The target, a DUF2292 domain-containing protein from Pectinatus: MVNGKNAAALSKINSSAMKIIKKLLREVFHGEITLIVQNSCLIQVERNEKIRLADIAKYDQYAAKAALIDYAPVCRKIQQEFSDLEYGNIVVIIKSGRVVQVERTEKHRFQGFTGMDGEGI

The starting binder, a 123-residue nanobody: QVQLVESGGGLVQAGGSLRLSCAASGRTFSINVMGWFRQAPGKERESVAAISWSSGTAHYADSVKGRFTISRDNSKNTVYLQMNSLKPEDTAVYYCAAFARSGDIYNVDSEYWGQGTQVTVSS

A model of the two together, with the target as the first chain:
Amino acid sequence: MVNGKNAAALSKINSSAMKIIKKLLREVFHGEITLIVQNSCLIQVERNEKIRLADIAKYDQYAAKAALIDYAPVCRKIQQEFSDLEYGNIVVIIKSGRVVQVERTEKHRFQGFTGMDGEGI
Amino acid sequence: QVQLVESGGGLVQAGGSLRLSCAASGRTFSINVMGWFRQAPGKERESVAAISWSSGTAHYADSVKGRFTISRDNSKNTVYLQMNSLKPEDTAVYYCAAFARSGDIYNVDSEYWGQGTQVTVSS
């Protein structure tokens, strides 16, 4: 049974925001890209890079290699994790220029109800 | 905005050679990588080769290693693809692409593509 809240909450990351995410995927060699979601909207993108001094010589050669990478699978995974996320984060973890993990943190708010969410479950 | 113009495509027999050129114009100061991609009829576009603008470091798809060489001329804002030992499987429209790095994170146009040049390798 499709939960009406899930069906009503399905959403897409707009194309401009997805372009920013793809730009960061190409640029981050070690670190994380965090997508902050509130009210089913992507409201903030955070970039956390770790620059390992032993790897400095690799950064230039990585940029050319990253241009050959097809990020479509990663972008599809990000969109899947976003589509029914009302509040929370999506974290893309990057090691040596490769996405190694996509994590989703879902936040459940506890607030008084006035009948806004009166359907089952 | 960056404009890319490819040239050098054509018809060649298997085993032959072609050299593709791609000239970049416009706001080229932000380009950090240029590359070549190709698309055969009925297939998805695939990467061929890319080169770092600043260092000249190059990377190649496995299918073209040893046969193709990417190079650049920074004074002319031009990238080249020397294609040797051509095979019928190399037949495709070849696209030049440029990838920009910019301090302006709000510049969402970070990929630029040419119109393509046809390469046909006959057996």

The site has two helical stretches. One presents charged K19, K22, K23, R26 and E27 to the binder's CDR3. The other offers D60, Q61 and a nonpolar patch of A63, A64, A67 and L68, met mostly by CDR1, CDR2 and the framework. Numbering runs sequentially along each chain rather than following an antibody scheme.

All structures and effects on binding described here are computed, not measured. Each variant is compared with the baseline, the best design so far, and all mutations are in the binder.

## Variant 1: V108P

V108 in CDR3 rests against the target's K19 and I20. Proline here is predicted to be neutral, so the baseline stands. P108 keeps K19 but loses I20, suggesting that the I20 contact matters little.

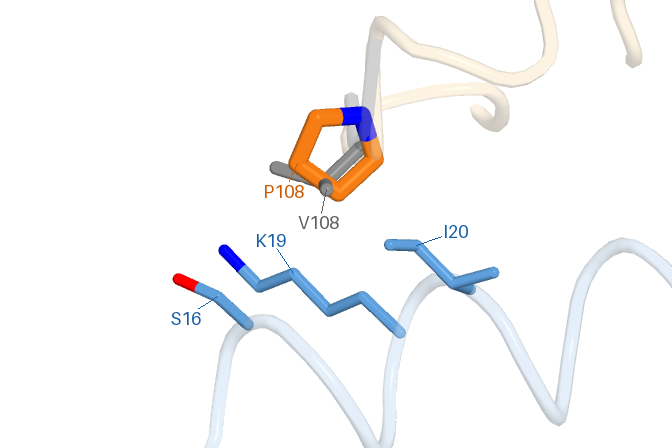
V108P beside target S16, K19 and I20, with the old side chain gray, the new one orange and target residues blue. Throughout, dashed lines are the polar contacts of just the one model drawn; only those that persist from model to model count as bonds in the text.

## Variant 2: V33G

V33 in CDR1 covers the target's A63 and A64. Replacing it with glycine is predicted to be deleterious, and the complex cannot be modelled reliably. Losing the side chain probably leaves a gap over these alanines and may loosen the loop.

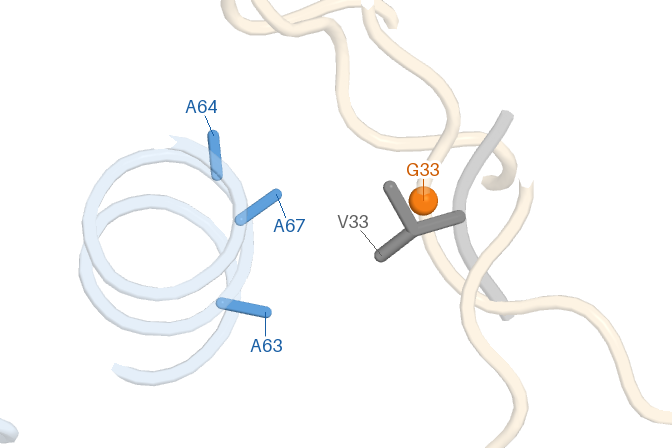
V33G with target A63, A64 and A67.

## Variant 3: V108T and E111A

V108 touches the target's K19 and I20, while E111, also in CDR3, forms salt bridges with K22 and R26. The pair is predicted to be deleterious, leaving no dependable binding mode. Loss of the negative charge is a plausible cause, though the mutations cannot be separated.

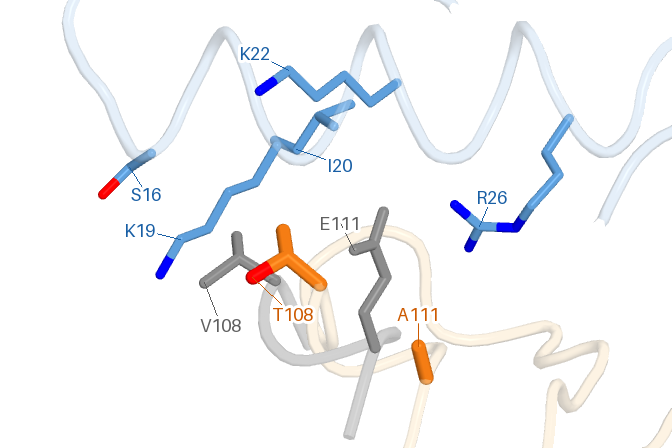
V108T and E111A with target S16, K19, I20, K22 and R26.

## Variant 4: F99L and E111Q

F99 in CDR3 lies against the target's R26 and A67, bridging the two stretches, and E111 pairs with K22 and R26. This combination is predicted to be strongly deleterious, and the binder's placement becomes uncertain. Leucine lacks the flat ring and glutamine lacks the charge, so either could weaken the hold on R26.

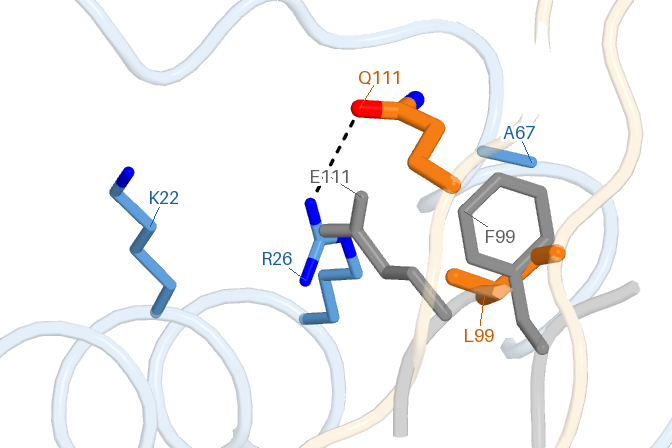
F99L and E111Q with target K22, R26 and A67.

## Variant 5: S110Y

S110 in CDR3 touches the target's K23 and hydrogen-bonds to R26. The predicted effect of tyrosine is neutral, and serine stays. Y110 lies along K19 and K23 and bonds to the K19 backbone, perhaps offsetting the lost bond to R26.

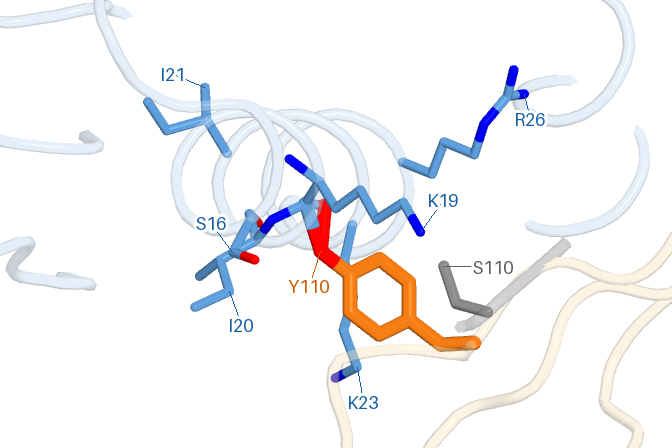
S110Y with target S16, K19, I20, I21, K23 and R26.

## Variant 6: S55K and F99L

S55 in CDR2 hydrogen-bonds to the target's D60, and F99 spans R26 and A67. Together the mutations are predicted to be strongly deleterious, with no trustworthy model of the complex. F99L has now appeared in two very poor variants, which casts suspicion on it without clearing S55K.

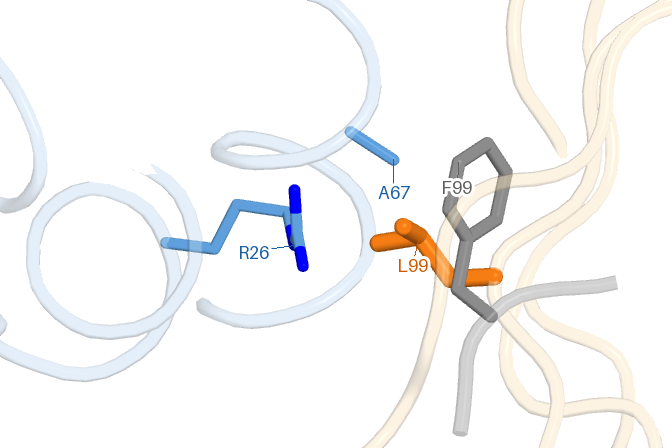
F99L with target R26 and A67.

## Variant 7: S52G and S102K

S52 in CDR2 hydrogen-bonds to the target's D60, and the backbone of S102 in CDR3 bonds to K23. This variant is predicted to be deleterious. G52 only grazes D60 and A64, and binder S54 loses its bond to D60. K102 contacts E27 and Y59 and forms a salt bridge with E49, but sits near the positive R47. Either that repulsion or the emptier position 52 could outweigh the gains.

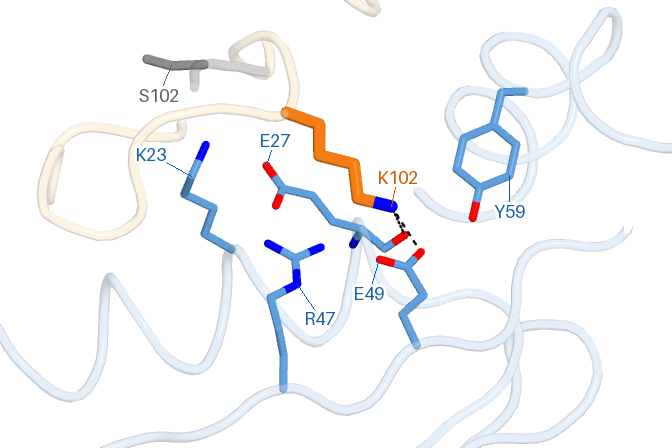
S102K with target K23, E27, R47, E49 and Y59, the old binder overlaid on the new pose.

## Variant 8: S52V

Here S52, with its hydrogen bond to the target's D60, changes alone. Valine is predicted to be beneficial, and this variant becomes the baseline. V52 nestles against D60 and A64, binder V33 shifts from A64 to A67, and binder T57 gains contact with D60. Hydrogen bonds from S54 to D60 and from H59 to the Q61 backbone disappear. A compact nonpolar group beside the alanine patch is apparently worth more than the lost bonds, which compete with water anyway.

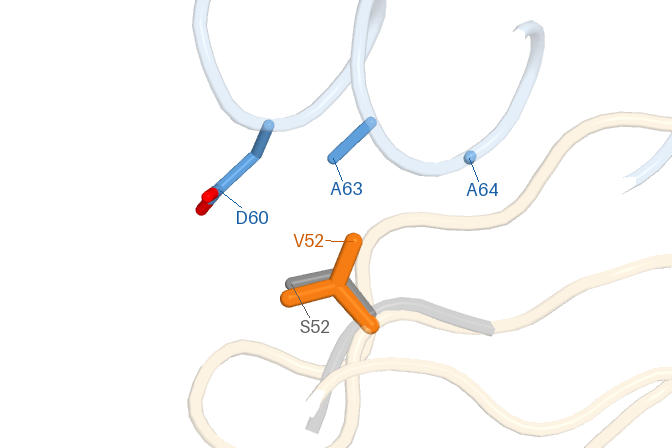
S52V with target D60, A63 and A64.

## Variant 9: V52F and S102T

V52 sits against the target's D60 and A64, while S102 now only brushes K23 and E27. Changing both is predicted to be deleterious. F52 contacts Y59, D60 and A63 instead of A64, T102 remains peripheral, and binder S110 loses its bond to R26. The ring may be too large for valine's niche, although S102T could contribute.

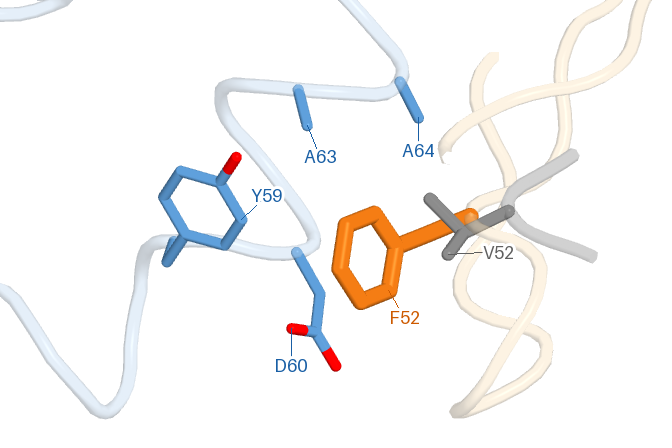
V52F with target Y59, D60, A63 and A64.

## Variant 10: A100P and V108T

A100 in CDR3 has no consistent contact with the target, and V108 touches K19 and I20. The pair is predicted to be strongly beneficial and joins S52V in the baseline. Neither new residue makes much contact: P100 skims K23, R26 and E27, and T108 skims K19 and K23. Binder V52 gains A63, S110 trades its K23 and R26 contacts for K19 and K22, and S47 loses a bond to the L68 backbone. These shifts hardly explain so large a gain. Proline may stiffen CDR3 in a suitable shape, but its effect is not isolated.

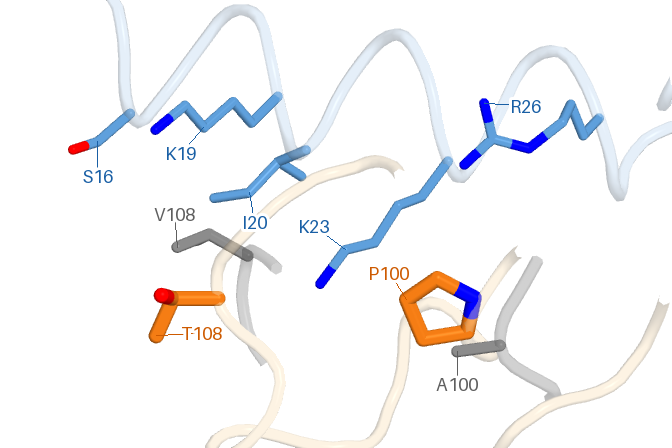
A100P and V108T with target S16, K19, I20, K23 and R26.

## Variant 11: F99W and P100N

F99 lies on the target's R26 and A67, with P100 at the edge of K23, R26 and E27. The prediction for this pair is strongly deleterious. W99 keeps the same partners and N100 just reaches E27, but binder V52 loses A63 and S110 loses K19 and K22. This reversal of earlier gains fits a shaping role for proline, though tryptophan's bulk may also hurt.

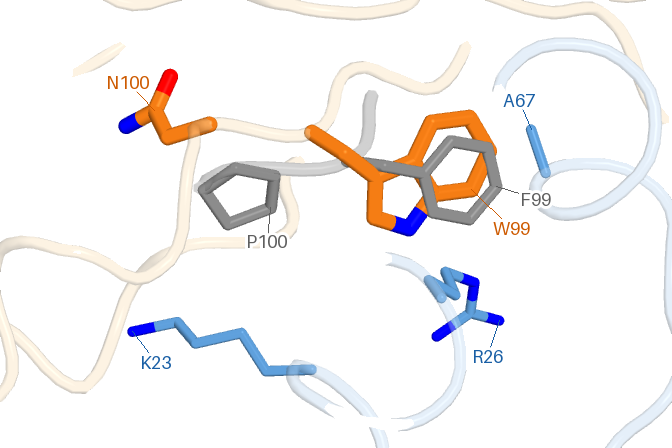
F99W and P100N with target K23, R26 and A67.

## Variant 12: T108P

T108 makes only glancing contact with the target's K19 and K23. Proline is predicted to be neutral, and threonine is retained. P108 is just as peripheral, while the binder's D109 backbone gains a bond to K23. Threonine's hydroxyl seems dispensable, which indirectly points to A100P as the main source of the gain in variant 10.

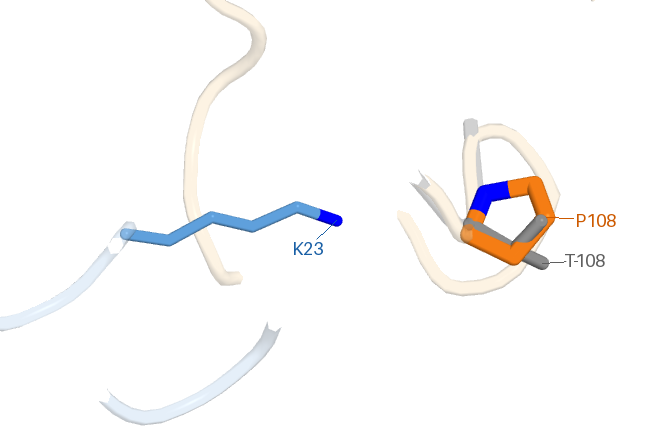
T108P with target K23.

## Variant 13: V52S and P100A

V52 covers the target's D60, A63 and A64, and P100 borders K23, R26 and E27. Reverting both is predicted to be strongly deleterious. Binder S52 and S54 bond to D60 again, but V33 loses A67, T57 loses D60 and framework F37 loses L68. T108 is still present, so it appears unable to sustain the gains alone.

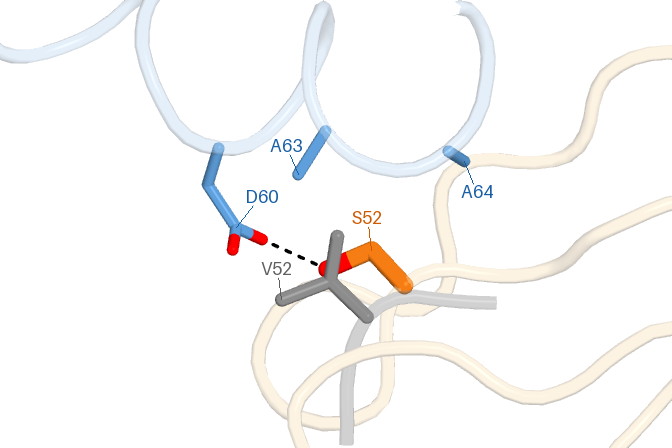
V52S with target D60, A63 and A64.

## Variant 14: E111D

In the baseline, E111 forms a salt bridge with the target's R26. Shortening it to aspartate is predicted to be deleterious. The bridge survives and new hydrogen bonds form elsewhere, but binder D109 loses its salt bridge with K19 and V52 loses A63. Reaching R26 with a shorter side chain may pull the binder out of position.

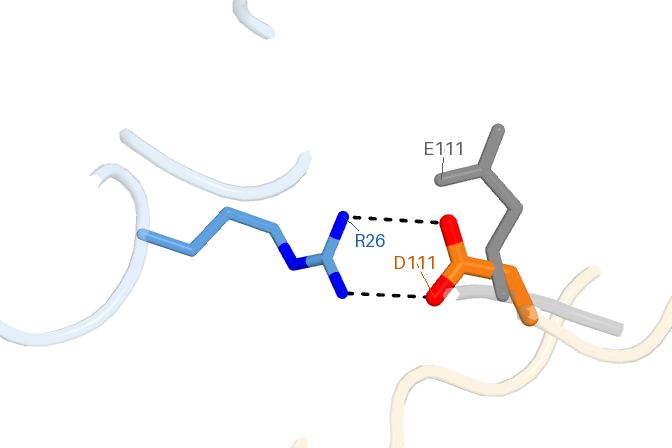
E111D with target R26.

## Variant 15: A50W and R101N

A50 in CDR2 fits against the target's A64 and L68, while R101 in CDR3 lightly touches K23 and E27. These mutations are predicted to be strongly deleterious, and no credible complex emerges. Tryptophan probably overcrowds a close fit, although R101N may share responsibility.

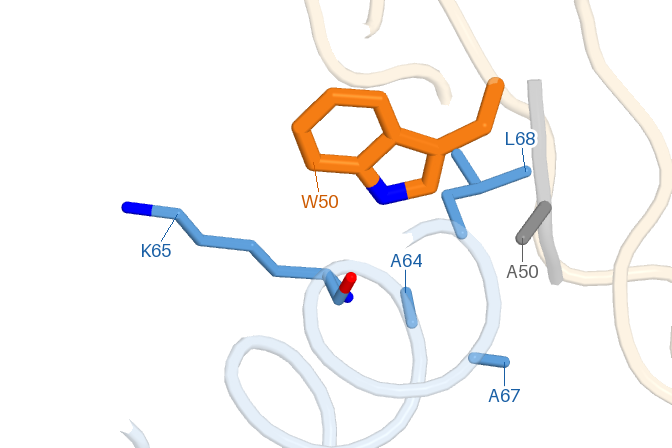
A50W with target A64, K65, A67 and L68.

## What this target wants

The best design carries S52V, A100P and V108T, and is predicted to be far better than the start: QVQLVESGGGLVQAGGSLRLSCAASGRTFSINVMGWFRQAPGKERESVAAIVWSSGTAHYADSVKGRFTISRDNSKNTVYLQMNSLKPEDTAVYYCAAFPRSGDIYNTDSEYWGQGTQVTVSS

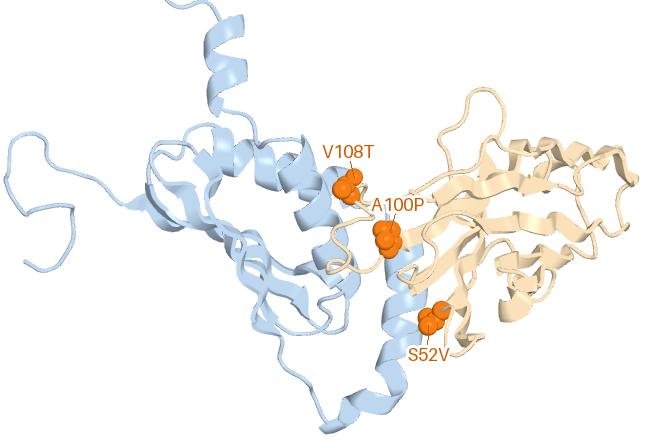
The final complex, with the target pale blue, the binder pale orange and the mutated side chains as orange spheres.

Over the target's A63, A64, A67 and L68, the predictions favor a close nonpolar fit from binder V33, A50 and V52, with F37 and S47 against L68. Valine outperforms serine at 52, while binder S55 and H59 supply hydrogen bonds to D60 and Q61.

Along the charged helix, they favor glutamate at binder position 111 facing R26, with D109 pairing with K19 in the final model. Phenylalanine at 99 and proline at 100 appear worth keeping, though neither is tested alone. Positions 108 and 110 tolerate some variation.

The clearest changes to avoid are glycine at 33 and a shorter acid at 111. Paired mutations also warn, less certainly, against large rings at 50 or 52, leucine at 99, lysine at 102 and removing the charge at 111.